The target is SH3 domain-binding glutamic acid-rich-like protein.

Target sequence: MVIKVFIASSSGSTAIKKQQQDIMGFLTVNKIDFEECDIVTSEDNRKWMREHVPEDFRPTTGVPLPPQIFNEEHYCGNYEAFFDAREEHAVYAFLGLTAPPGSKEAEALTRREQQ

Starting binder sequence: SKEEIEKKFIKQIELLQIAYGLLFSGLINLAINNPKEKEKYIKAIKELYKEFKEDLEKAIKEFEAQ

All structures here are computed models, and every binding outcome is a prediction drawn from them rather than a measurement.

The first variant makes L23F in the binder's first helix, where the leucine rests against target I39, V40 and R46. With this change, predicted affinity falls. The phenylalanine keeps I39 and R46 but trades V40 for target V63, which suggests that a flat, rigid ring fits this spot less well than a branched chain. The starting design remains the incumbent.

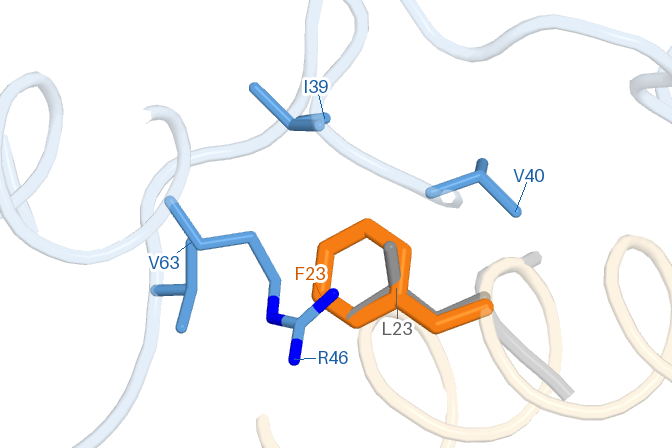
L23F beside target I39, V40, R46 and V63, with the old side chain in gray, the new one in orange and target residues in blue. In every panel, a dashed line is a polar contact in that particular model; the discussion ignores those that don't recur across predictions.

L16W, also in the first helix, replaces a leucine that only grazes target T61 and G62. Given this change, the binder will likely bind much less well. The tryptophan lies against both residues and forms a hydrogen bond to the T61 backbone, so the contacts do not explain the loss. Its bulk may be hard to accommodate beside this loop, and L16 stays.

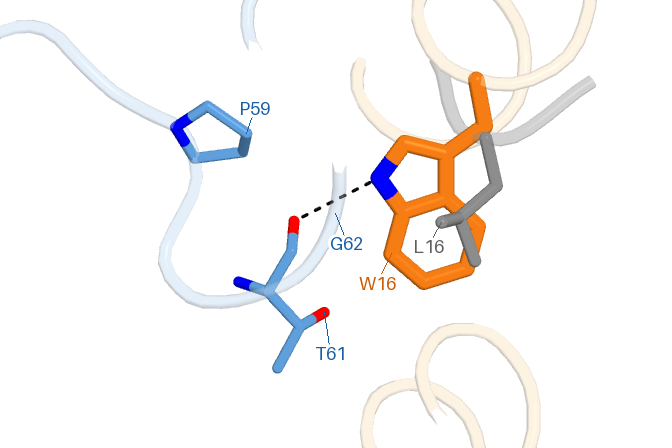
L16W with target P59, T61 and G62.

L30I alters a first-helix leucine that sits against target S10. The model flags it as making little difference to affinity. The isoleucine only brushes target S9, V40 and T41. Exchanging one large hydrophobic side chain for another seems to matter little on this mostly polar edge, and the incumbent stands.

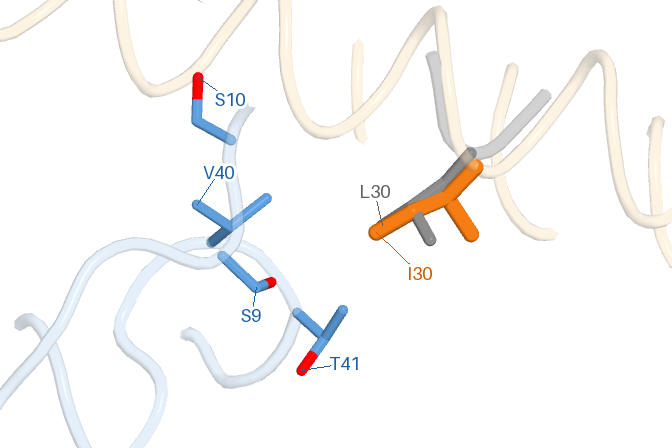
L30I with target S9, S10, V40 and T41.

In the second helix, A59Q lengthens a residue that makes slight contact with target T61. Predicted affinity is down. The glutamine skims target T60 and T61 without forming a hydrogen bond. These faint contacts offer no clear cause for the decline, and the alanine is kept.

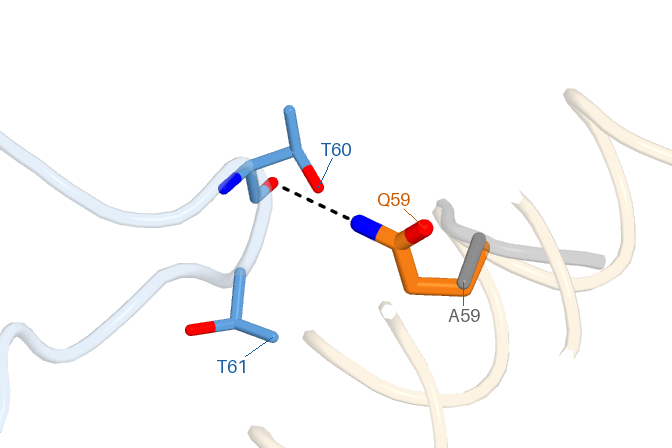
A59Q with target T60 and T61.

A19V enlarges a first-helix alanine lying just within reach of target V63 and L65. Through this change, predicted affinity holds about steady. The valine meets both hydrophobic residues more fully, and binder Y20 gains a hydrogen bond to target R50. Valine's poorer suitability for a helix may offset these additions. The change is not carried forward.

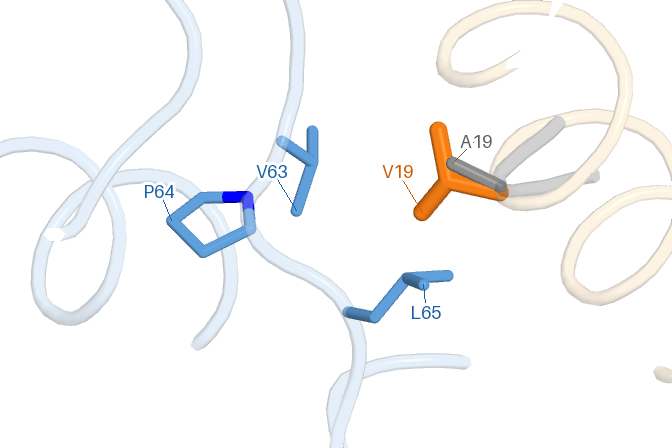
A19V with target V63, P64 and L65.

N29D puts a negative charge on a first-helix residue whose amide forms a hydrogen bond to the backbone of target S10. With aspartate here, the binder is expected to bind better. D29 makes only light contact with S10 in this model, while binder Q12 settles against target T61. The local contacts do not account for the gain, although a carboxylate could suit the hydroxyls and backbone NH groups of a serine-rich loop. This variant becomes the incumbent.

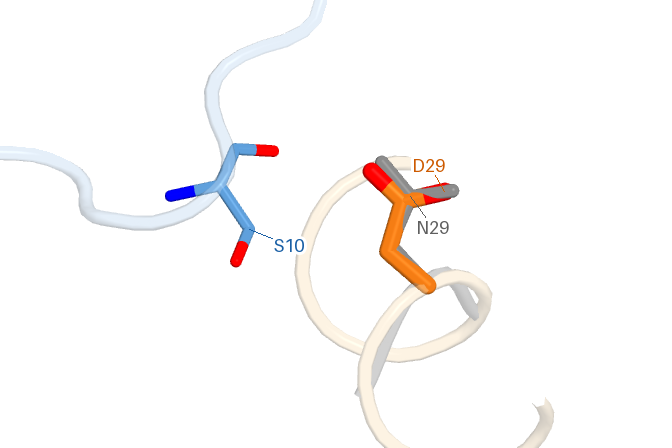
N29D with target S10.

L22V shortens a first-helix leucine that, in the incumbent, nestles among target S13, I16 and P66. The prediction flags a loss of affinity. The valine only brushes target A8, S10, S11 and I16. Binder A19 gains contact with target V63, and binder Q12 loses its contact with target T61. The site probably needs leucine's shape and reach to be filled, so L22 stays.

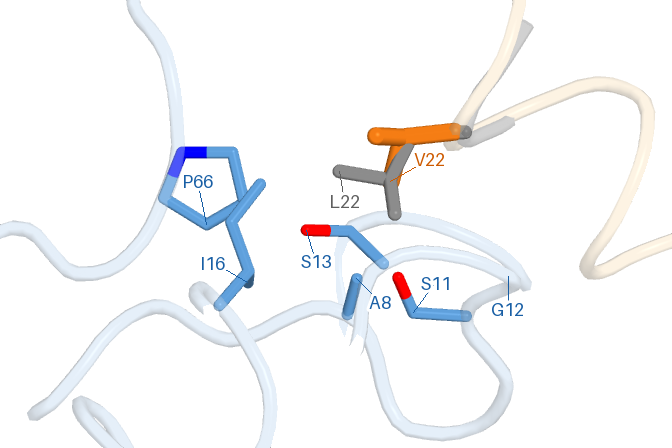
L22V with target A8, S11, G12, S13, I16 and P66.

L27F introduces a ring where a first-helix leucine leans on target V40. Computed affinity is sharply down. The model cannot place this binder on the target with confidence, so there are no reliable new contacts to read. A close fit between leucine and V40 may help seat the helix, and the incumbent is unchanged.

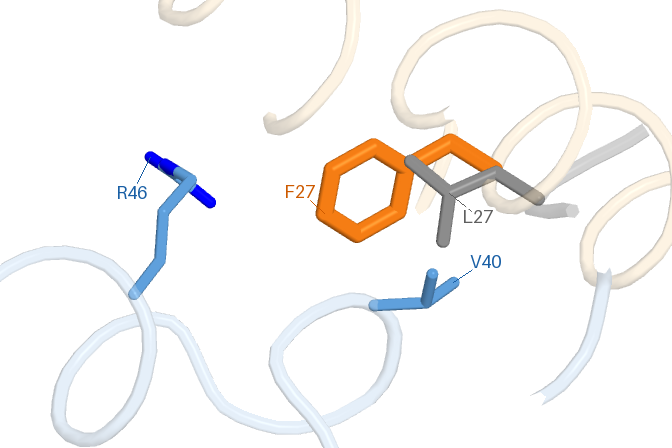
L27F with target V40 and R46.

L48K adds a positive charge in the second helix, at a leucine that just reaches target R46. This modification lowers predicted affinity. The lysine forms a salt bridge with target E43 but also lies against the positively charged R46. Elsewhere, binder L22 gains contact with target S10, and binder Y20 loses target V63. Repulsion from the arginine plausibly outweighs the salt bridge, and L48 is retained.

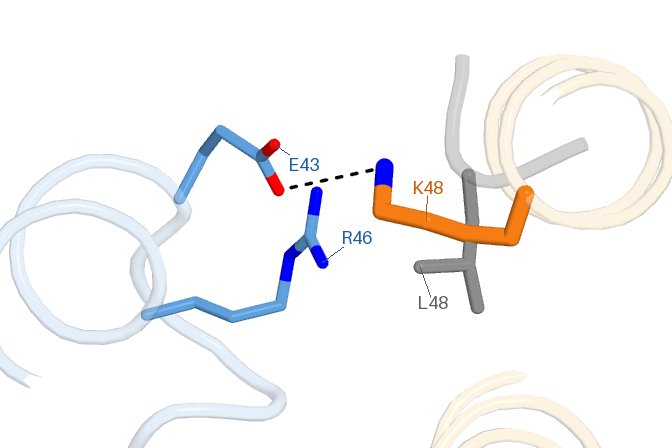
L48K with target E43 and R46.

L27G removes the side chain with which the binder's L27 covers target V40. With glycine there, the binder will likely bind far more weakly. Again the model finds no dependable placement. Glycine gives up the hydrophobic contact and tends to loosen a helix. Together with L27F, this suggests a position that needs a hydrophobic side chain of about leucine's size, so the leucine stays.

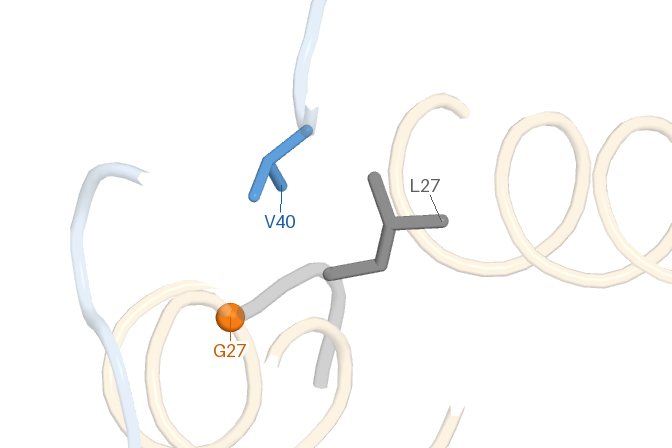
L27G laid onto the earlier design's pose, with target V40.

Q12K changes the first-helix glutamine that rests on target T61 in the incumbent. The model flags a large loss of affinity. The lysine only skims target T60 and T61, and binder E47 now sits near target E43, bringing two negative charges together. Both shifts may contribute, though they hardly explain a decline of this size. Q12 is kept.

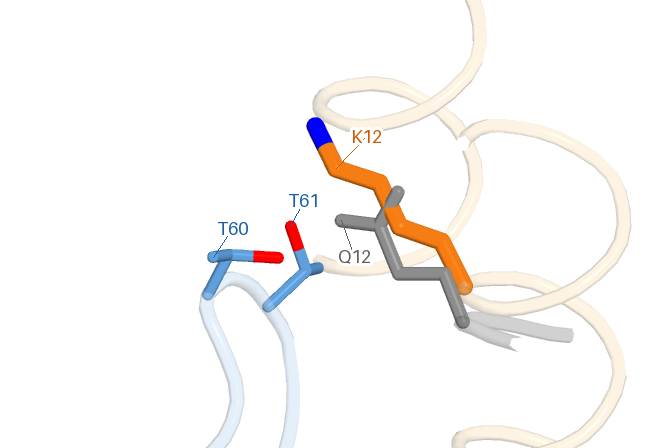
Q12K with target T60 and T61.

L30K replaces a leucine that, in the incumbent, makes only glancing contact with target V40 and T41. Predicted affinity is up. The lysine lies against T41, with no salt bridge. Since isoleucine performed like leucine, one reading is that this polar edge is better off without a bulky hydrophobic residue. The variant becomes the incumbent, carrying both N29D and L30K.

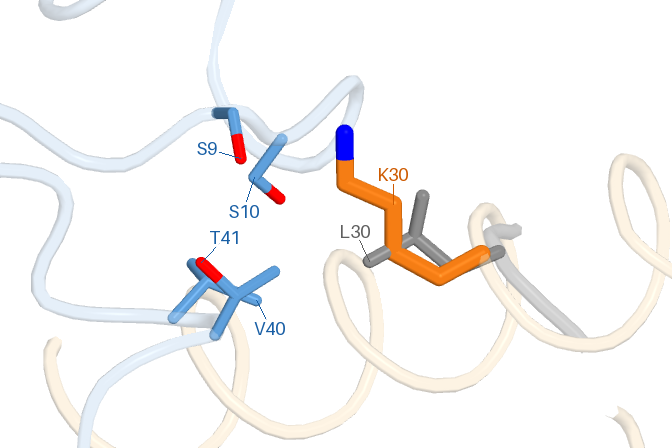
L30K with target S9, S10, V40 and T41.

D29N restores the original asparagine at a position where the aspartate now forms hydrogen bonds to both the backbone and side chain of target S11. With this reversal, predicted affinity falls. The asparagine bonds to the backbone of target S10 instead. Binder L22 and G26 lose their backbone hydrogen bonds to S10, and L22 shifts from target G12 to S11. New bonds from binder S25 to the target G12 backbone and from binder K30 to target S9 apparently do not compensate. Aspartate is thus favored with either leucine or lysine at position 30, perhaps because its charge suits the serine loop, and it stays.

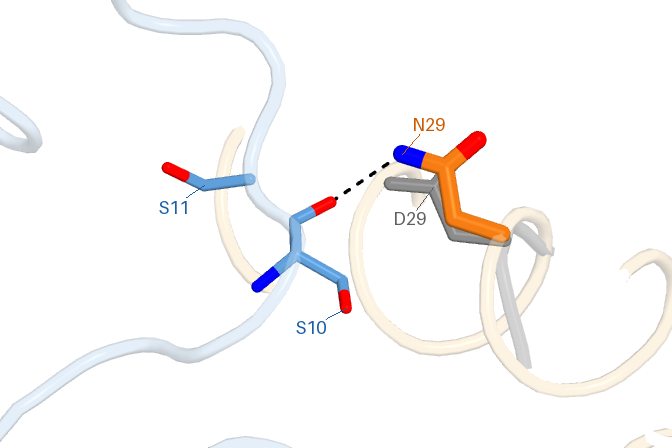
D29N with target S10 and S11.

L22I moves the branch point of a leucine that now contacts target A8, S10, G12, I16 and P66, while its backbone bonds to S10. Given isoleucine, the binder is expected to bind less well. Only the I16 contact survives at this position. Binder G26 loses its bond to target S10, and binder D29 moves from target S11 to S10. Isoleucine and valine both branch next to the backbone, so their shared decline suggests that shape matters here as well as size. L22 is retained.

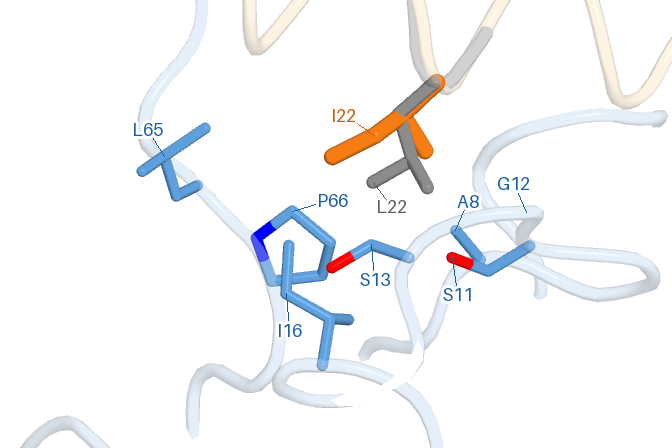
L22I with target A8, S11, G12, S13, I16, L65 and P66.

A44Q extends a second-helix alanine that has no consistent contact with the target. It is flagged as roughly neutral for predicted affinity. The glutamine reaches the backbone of target T41 and forms a hydrogen bond. At the rim of an interface, such a bond may do little more than replace one to water. The incumbent stands.

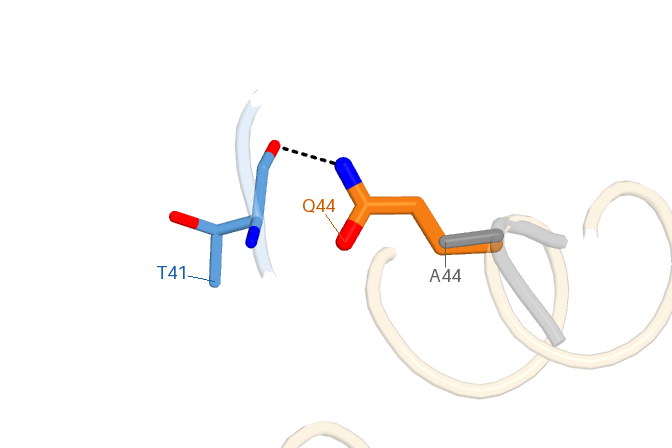
A44Q with target T41.

K30A trims the binder's lysine that lies against target T41. Computed affinity is essentially flat. The alanine hardly reaches T41, so neither the lysine's charge nor its contact appears necessary. This supports the inference that L30K helps mainly by removing a large hydrophobic side chain. K30 stays in the incumbent.

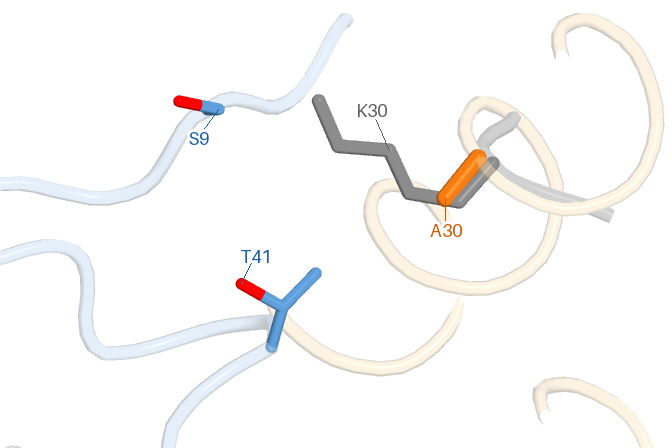
K30A with target S9 and T41.

The best design overall carries N29D and L30K. It is predicted to bind far better than the starting design, and its interface is modeled with confidence.

Final binder sequence: SKEEIEKKFIKQIELLQIAYGLLFSGLIDKAINNPKEKEKYIKAIKELYKEFKEDLEKAIKEFEAQ

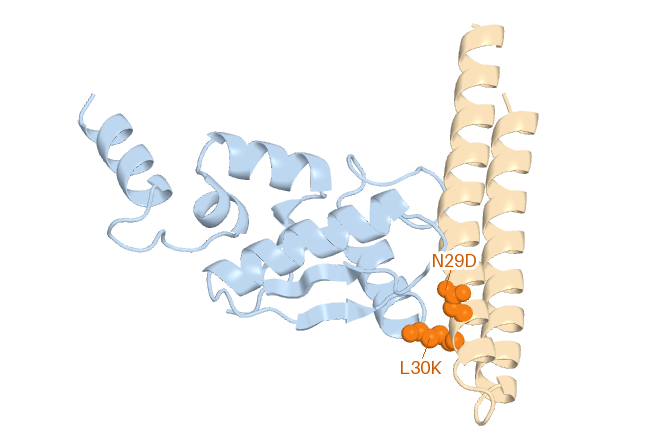
The whole final complex, with the target in pale blue, the binder in pale orange and the side chains that differ from the start as orange spheres.

For this target, the predictions favor a row of leucines along the binder's first helix. L22 fits among target A8, S10, G12, I16 and P66, L23 covers target I39, V40 and R46, and L27 rests on V40. Every replacement tried at these positions lowers predicted affinity, most severely at 27. At the target's serine loop, the models prefer aspartate at binder position 29, which bonds to S11 while the binder backbone at L22 and G26 bonds to S10. Position 30 does better with lysine or alanine than with a large hydrophobic residue.

Other modeled contacts are untested by any change. Binder I18 and Y20 meet target L65 and V63, respectively. On the second helix, binder E51 and D55 form salt bridges with target R46 and R50, and binder K58 rests on target T61.

The predictions argue against aromatic rings at binder positions 16, 23 and 27, branching next to the backbone at 22, and glycine at 27. They also disfavor lysine at 48, beside target R46, and both lysine at 12 and glutamine at 59, near target T60 and T61. Extra contacts at binder positions 19 and 44 bring no predicted gain, so the models favor preserving the fit of the leucines and the aspartate over simply touching more of the target.